Reshaping a Minibinder Against a TonB C-Terminal Domain Protein

The target is a TonB C-terminal domain-containing protein from a Deltaproteobacteria bacterium: MSLSDRMPIAGRLTLTLTDADGRVVEERRVKNLITLKGRAFLARSFAGLGATSVDMSMVLGTSAVAPALTDDVNAPPGAPGVSEGVDDARWALEAPILDAPSIVENSGAVPEIVVRLTATFPGSSGSAEHTLREAGIVLLTGPQGAERTLFNRAVFEPITKTERLSLTVGWELVF

The starting binder is a 64-residue minibinder with three helices: DELEKREKEFDEAFDELEEVAKKNGLTDNDDAAKDPEYQKADKNFEKKLKKLAKAIEKKKKEEQ

In silico complex, binder last:
């Protein structure tokens, strides 16, 4: 029954709030959950059914619903009253992950290969204030990136991102 | 035809794995790995994945 016989992917989320002076006002580290749809996406890639191109977005939302292996890019819905309306998106903020992923090998008793993915949601005068409770990585495939798969999700104590604060989201995927 | 069959079997095994995760309220990857019903569905999913991978490899060799 050793879990080491599987190929587990562990994820560590770092959330960093920075004020206009560049000072870190809050930093958090959160454990993620890899969804079943995310796992199936990887399984198809290993079997040779991988998409010809895969883009990634970092998403932030307002749902406090506990993580579930069955989490999906369209569910669960955002916090009540925040996600209602015709134009409500499942995610309050989304930014493409444009920087090349960095790969770091950690030498030690248990060697690790760490892939780092980062996105920044800058402060901007006049931007909406968000009370954020969840984050994830979305895989974009198909024509125009129209097919979306939620790879992972983390839920955390609320973070209020105001127009004066920049939020940097860093995800470390450990293999 | 063989590839189509293996894709269907893979999708069905995945659906069963999702149903177990939902039924048992699995919210953590490590806890899921310890759930006996999930382990059974997961073993079947991995079996179907292996068959799918072999079918894909066979088709690629035939197509050159």
């Amino acid at each position: 029954m050793s879990l080491s016989d599987r190929m587990p992917i562990a994820g560590r989320l770092t959330l960093t709030l920075t004020d206009a002076d560049g000072r870190v006002v809050e930093e958090r580290r959160v454990k993620n959950l890899i969804t079943l749809k995310g796992r199936a996406f990887l399984a198809r890639s290993f079997a040779g059914l991988g998409a010809t191109s895969v883009d990634m977005s970092m998403v932030l939302g307002t749902s406090a619903v506990a993580p579930a292996l069955t989490d999906d890019v369209n569910a669960p819905p955002g916090a009540p009253g925040v996600s209602e309306g015709v134009d409500d998106a499942r995610w309050a903020l989304e930014a493409p992950i444009l920087d090349a992923p960095s790969i770091v090998e950690n030498s030690g008793a248990v060697p690790e290969i760490v892939v780092r993915l980062t996105a920044t949601f800058p402060g901007s005068s006049g931007s909406a204030e968000h009370t954020l409770r969840e984050a994830g990585i979305v895989l974009l495939t198909g024509p125009q990136g129209a097919e979306r798969t939620l790879f992972n999700r983390a839920v955390f104590e609320p973070i209020t991102k105001t127009e004066r604060l920049s939020l940097t989201v860093g995800w470390e995927l450990v293999f | 035809d063989e590839l189509e069959k293996r894709e269907k079997e893979f999708d069905e095994a995945f659906d069963e794995l999702e149903e177990v995760a939902k039924k048992n309220g699995l919210t953590d990857n490590d806890d899921a790995a310890k759930d006996p019903e999930y382990q059974k569905a997961d073993k079947n999913f991995e079996k179907k994945l292996k068959k799918l991978a072999k079918a894909i490899e066979k088709k690629k060799k035939e197509e050159q």

The site centers on a helical stretch of the target, where nonpolar L36, A40, A43 and A47 lie among positively charged K37, R39 and R44. Target loops on either side contribute L33 to T35, G48, L49 and P67 to T70. All structures and binding outcomes here are computed, and none has been measured. Each design is built on and compared with the reference, the best binder so far.

The first design swaps D to L at position 28, in the binder's loop, and L to H at position 52, in helix 3. D28 forms a salt bridge with target K31, and L52 rests against target L49. Scored against the reference, the variant is predicted to bind far worse. L28 only grazes target P67 and L69, while H52 stays against target L49. Losing a charge pair and placing a polar ring beside a leucine could each contribute.

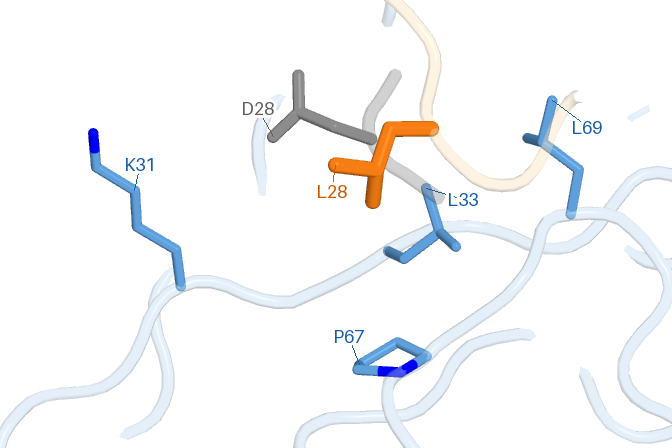
D to L at position 28 near target K31, P67 and L69, with the old side chain gray, the new one orange and target residues blue. These views use one predicted model apiece and draw its polar contacts as dashes; a bond that most other predictions lack is treated as absent in the text.

The next design swaps L to F at position 17, in helix 1, and A to Y at position 32, in helix 2. The old residues touch target L36 and L69, respectively. As for this pair, the binder ends up with far weaker predicted binding. No reliable bound arrangement emerges, so crowding by the two larger rings is only a guess.

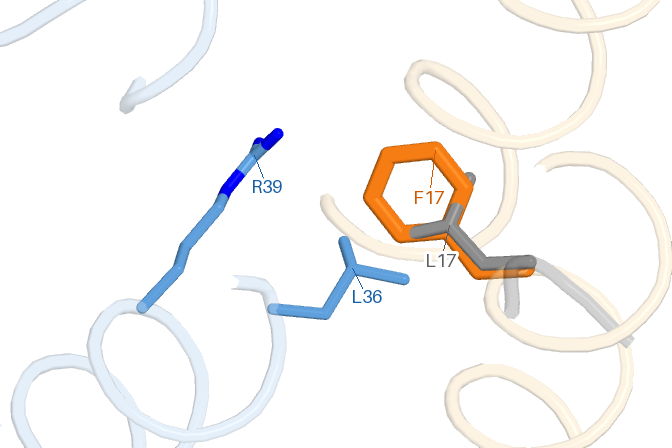
L to F at position 17, with target L36 and R39.

Another design swaps D to V at position 28, the partner of target K31, and K to L at position 60, which has no lasting target contact. The binder carrying these swaps is predicted to underperform the reference by a wide margin. Its placement on the target is too uncertain for contacts to explain why.

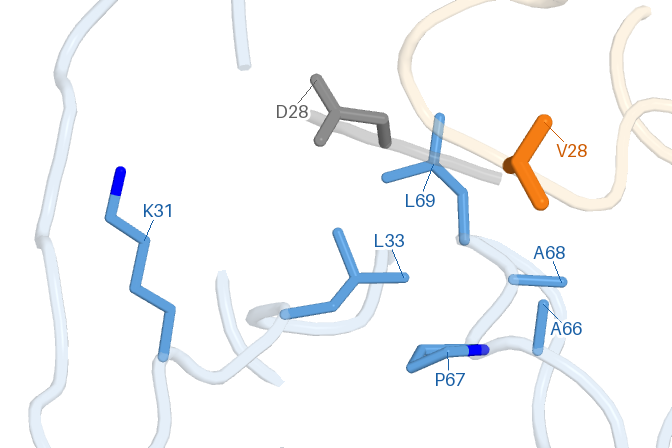
D to V at position 28, with target K31, L33, P67 and L69.

Now D to E at position 28 accompanies L to R at position 49, where the leucine of helix 3 lies against target A43. The modeled complex suggests that these swaps loosen binding. E28 keeps the charge but loses the bridge to target K31, and R49 still meets target A43. Binder T27 and N29 also lose contacts, so a disturbed loop region may be involved.

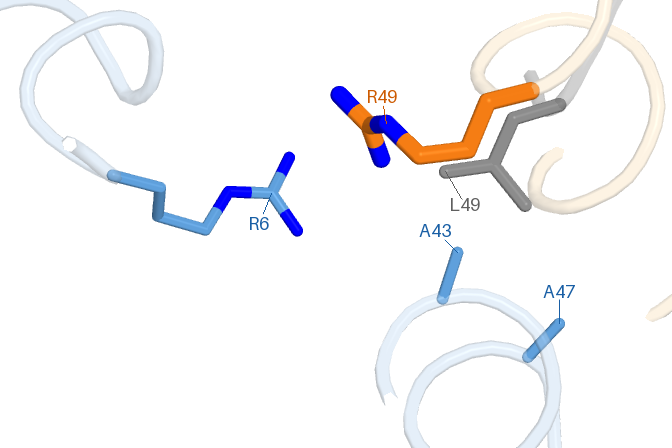
L to R at position 49, with target R6, A43 and A47.

The following design swaps F to I at position 14 and A to Y at position 33. F14, in helix 1, covers target L36, K37 and A40, while A33 makes no steady contact. Predicted binding is judged far worse than that of the reference. I14 reaches only target A40, and Y33 finds no partner. Isoleucine, branched close to the backbone, may cover this patch poorly, although the tyrosine could share the blame.

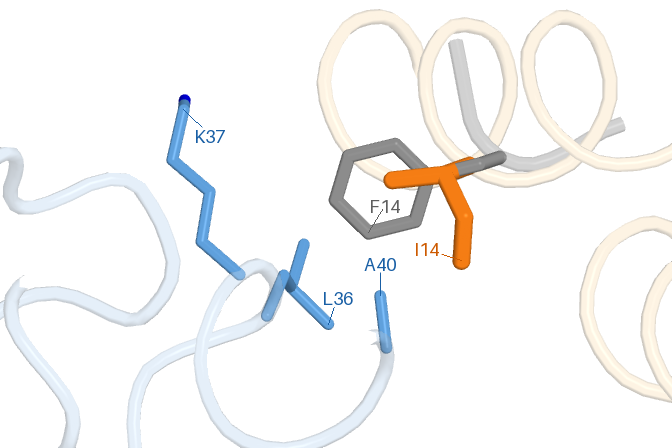
F to I at position 14, with target L36, K37 and A40.

Next come F to L at position 10 and F to L at position 14. F10 lies against target A43 and R44, beside the patch under F14. With both swaps, the binder is expected to bind worse. L10 loses target A43 and L14 loses target K37. Shrinking two neighboring side chains at once probably leaves the target helix less well covered.

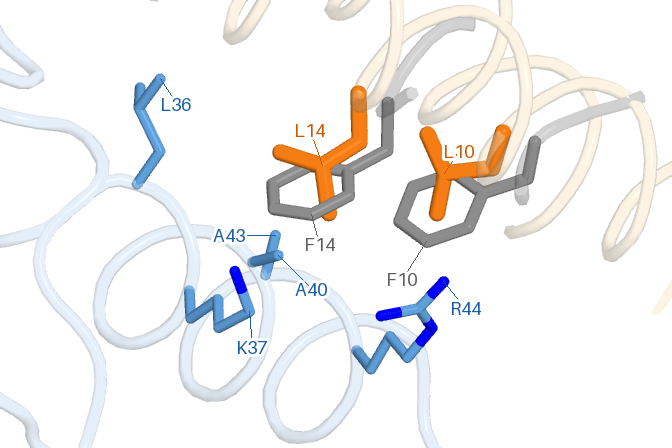
F to L at positions 10 and 14, with target L36, K37, A40, A43 and R44.

The next pair is D to Q at position 11, which brushes target R44, and T to Y at position 27, a loop residue resting on target P67. This binder falls short of the reference in predicted binding. Q11 still only brushes target R44. Y27 takes over from binder L26 a backbone hydrogen bond to target L69, and D28 loses its salt bridge, suggesting that the loop shifts with little benefit from the ring.

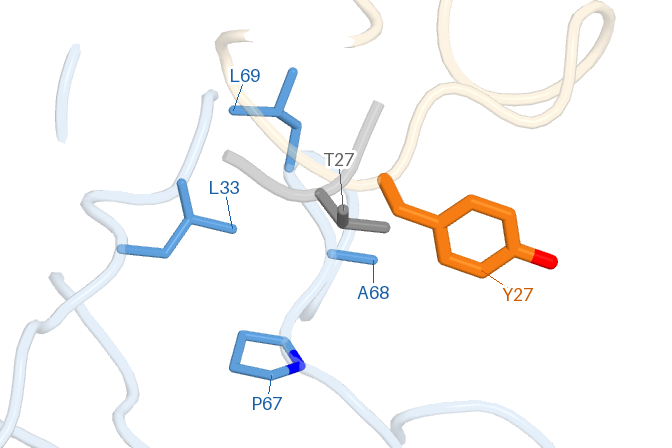
T to Y at position 27, with target L33, P67, A68 and L69.

Another design swaps D to T at position 28 and N to Y at position 29. Next to the D28 salt bridge, N29 of helix 2 touches target L33 and I34 and hydrogen-bonds to the backbone of the latter. Modeling suggests that the pair tightens binding, and this design becomes the reference. Y29 keeps that hydrogen bond and packs against target L33, L36 and L69, while T28 barely reaches target L69. A ring gathering three leucines is a plausible source of the gain, though the swaps are not separated. The bridge to target K31 appears dispensable in this setting.

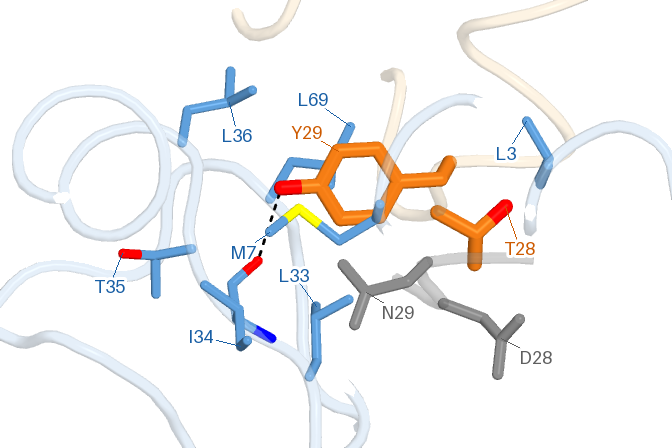
N to Y at position 29 and D to T at position 28, with target L33, I34, L36 and L69.

With T28 and Y29 carried forward, the next design swaps D to R at position 11 and Y to D at position 29. In this reference, D11 pairs with target R44, and Y29 sits among the target leucines. The variant's predicted binding is rated worse. R11 has no steady contact. D29 trades the leucine packing for a salt bridge with target R39, which loses its bonds to binder Y38, D42 and E46. One new charge pair seems poor compensation for these losses.

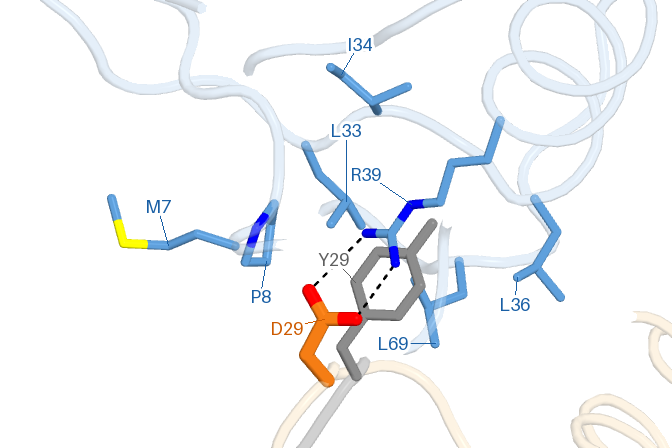
Y to D at position 29, with target L33, I34, L36, R39 and L69.

The following design swaps K to R at position 8 and K to R at position 60. Neither lysine holds a target contact. The binder ends up with about the same predicted binding. Neither arginine engages the target, and the charge is conserved, which likely explains the result.

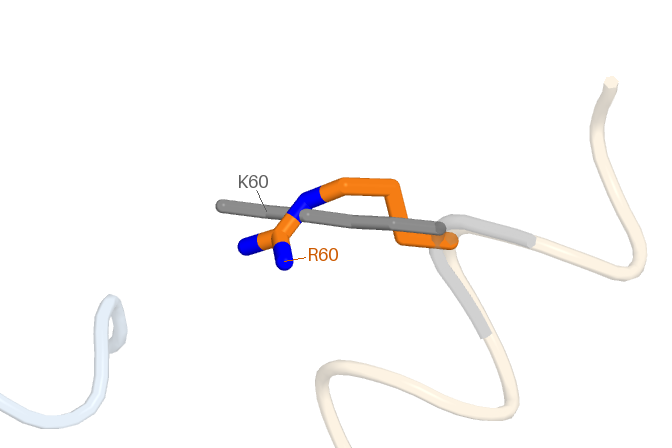
K to R at position 60, with no target residue close enough to draw.

In helix 1, E to K at position 18 comes with K to L at position 22. E18 forms a salt bridge with target K37, and K22 touches target T70. This binder is predicted to underperform the reference. L22 retains its contact, but K18 places a positive charge near target K37. Turning attraction into repulsion is the likeliest cause.

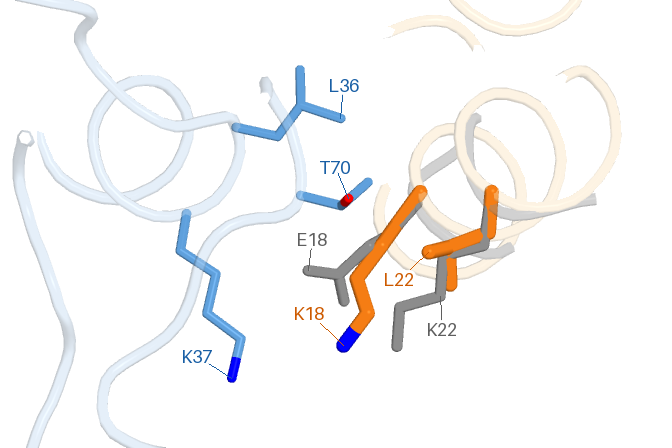
E to K at position 18 and K to L at position 22, with target L36, K37 and T70.

The next design swaps F to L at position 14, over target L36, K37 and A40, and K to R at position 22, beside target T70. The modeled complex suggests essentially unchanged binding. R22 loosens its contact, while L14 keeps all three partners and binder F10 extends onto target A40. Leucine may suffice here when its neighbors can help cover the patch.

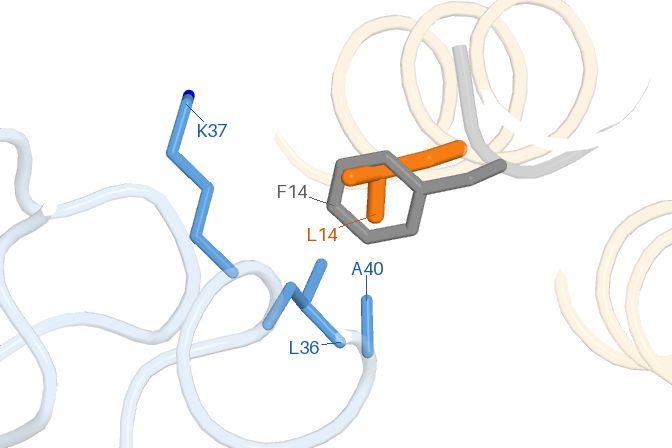
F to L at position 14, with target L36, K37 and A40.

F to L at position 14, over the same patch, is now paired with E to A at position 19, which has no steady contact. Predicted binding is judged equivalent to that of the reference. L14 again holds all three partners, and A19 touches none. This supports the inference that leucine is tolerated in this setting.

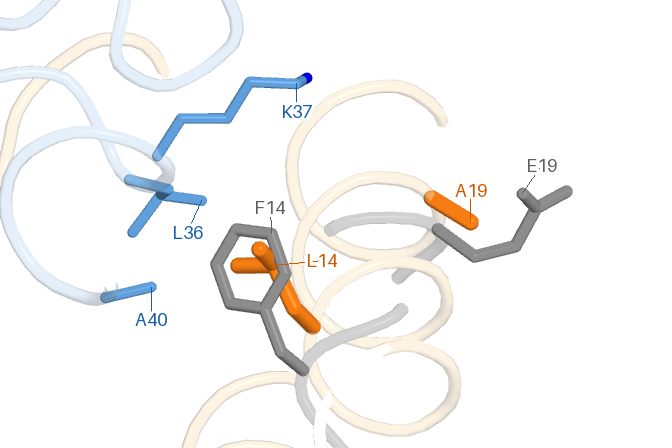
F to L at position 14 and E to A at position 19, with target L36, K37 and A40.

In helix 3, a design swaps E to A at position 46 and L to H at position 49. E46 pairs with target R39, and L49 rests on target A43. As for these swaps, the binder is expected to bind about as well as before. A46 loses the salt bridge, while H49 keeps the packing and adds a hydrogen bond to the backbone of target A43. The changes may offset each other, or both may matter little.

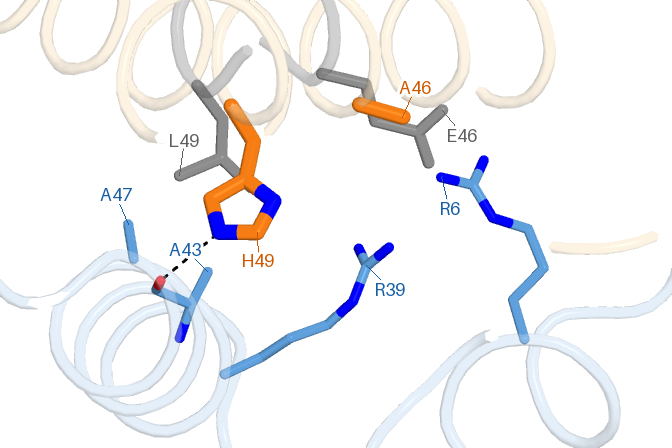
L to H at position 49 and E to A at position 46, with target R39, A43 and A47.

Another design swaps D to F at position 30 and I to L at position 56. D30 has no steady contact in the reference, while I56, in helix 3, meets target A47, G48 and L49. This binder trails the reference in predicted binding. F30 finds no partner, and L56 loses target A47. An unpartnered nonpolar ring or the altered shape at position 56 could be responsible.

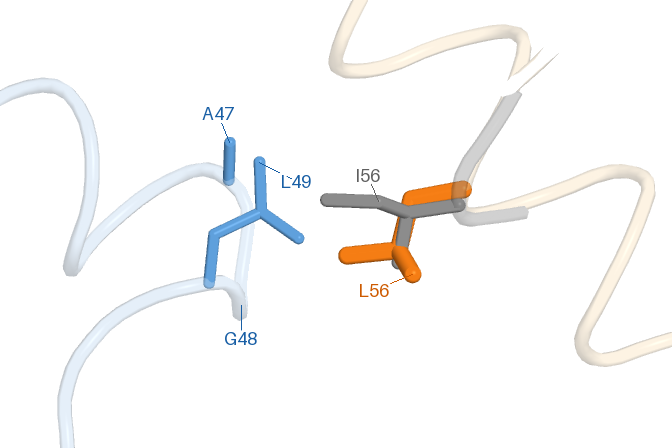
I to L at position 56, with target A47, G48 and L49.

The next pair is F to V at position 10, which now packs only on target R44, and A to S at position 33, which grazes target L3. Modeling suggests little change in binding. V10 barely reaches target R44, and S33 makes no steady contact. Binder L49 moves against target R44, perhaps making up for the missing ring.

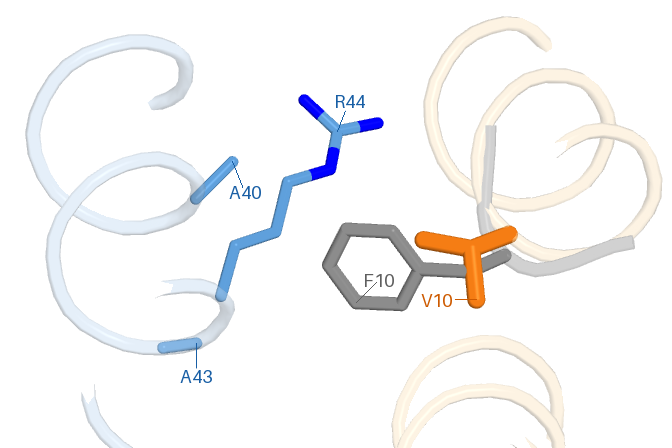
F to V at position 10, with target A40, A43 and R44.

The following design swaps K to R at position 22, beside target T70, and I to V at position 56, against target A47, G48 and L49. Its predicted binding is judged better, and it becomes the reference. V56 keeps target G48 and L49, while R22 sits near the like charge of target K37. Elsewhere, binder E7 gains a salt bridge with target R44, and E18 reaches target T70. The swapped residues' own contacts do not explain the gain, which may come from a small shift in how the helices sit.

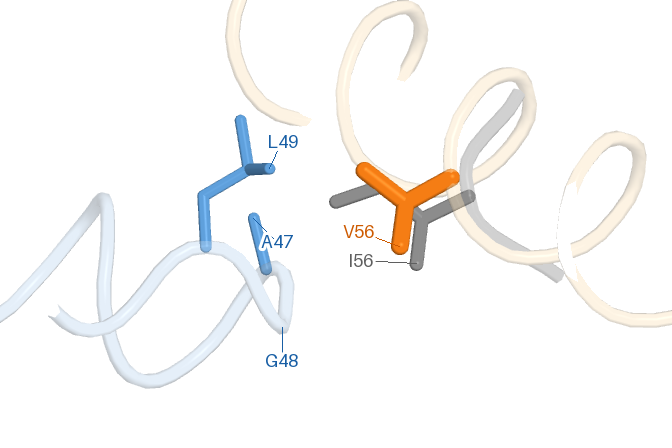
I to V at position 56, with target A47, G48 and L49.

With R22 and V56 carried forward, a design swaps D to W at position 11 and F to D at position 45. D11 pairs with target R44, and F45, in helix 3, covers target R39 and A40. The binder ends up roughly level with the reference in predicted binding. W11 packs against target R44, D45 makes no steady contact, and binder E46 loses its salt bridge. New packing by W11, L17 and Y29 of the binder may balance the losses.

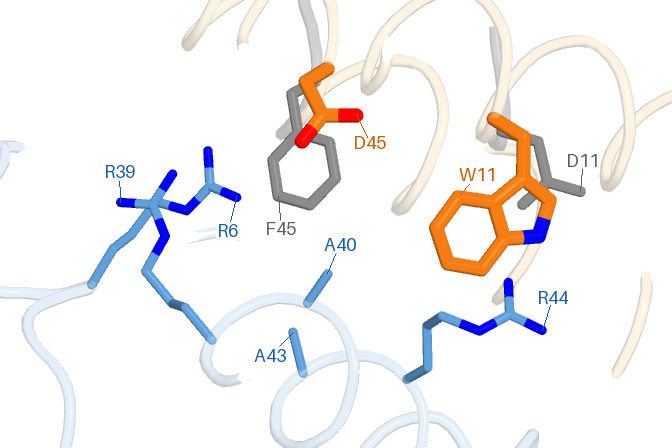
F to D at position 45 and D to W at position 11, with target R39, A40 and R44.

The best design carries K to R at position 22, D to T at position 28, N to Y at position 29 and I to V at position 56. It is predicted to bind better than the starting binder, with a confidently modeled interface.

Its sequence is: DELEKREKEFDEAFDELEEVARKNGLTTYDDAAKDPEYQKADKNFEKKLKKLAKAVEKKKKEEQ

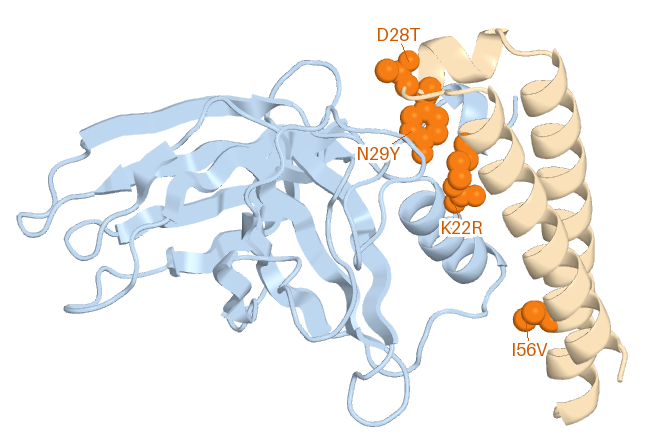
The whole final complex, with the target pale blue, the binder pale orange and side chains that differ from the start as orange spheres.

Because every swap comes with a partner, the lessons for single positions remain inferences. The predictions favor nonpolar cover for the target's leucines: tyrosine at binder position 29 against target L33, L36 and L69, with a hydrogen bond to the target I34 backbone, and phenylalanine or leucine at position 14 over target L36, K37 and A40. The best design also has threonine at position 28, a backbone hydrogen bond from position 27 to target L69, and a compact valine at position 56 against target G48 and L49.

Around this packing, the predictions favor acidic residues facing the target's positive charges, especially E18 opposite target K37. Binder E7 and D11 face target R44, and D42 and E46 face target R39, although positions 11 and 46 appear replaceable, as do 10 and 45. The predictions disfavor positive charge at position 18, aspartate at 29, isoleucine at 14, shrinking 10 and 14 together, and enlarging 17 and 32 together. Designs that add a ring with nothing to pack against, as at positions 30 and 33, are also predicted to bind worse.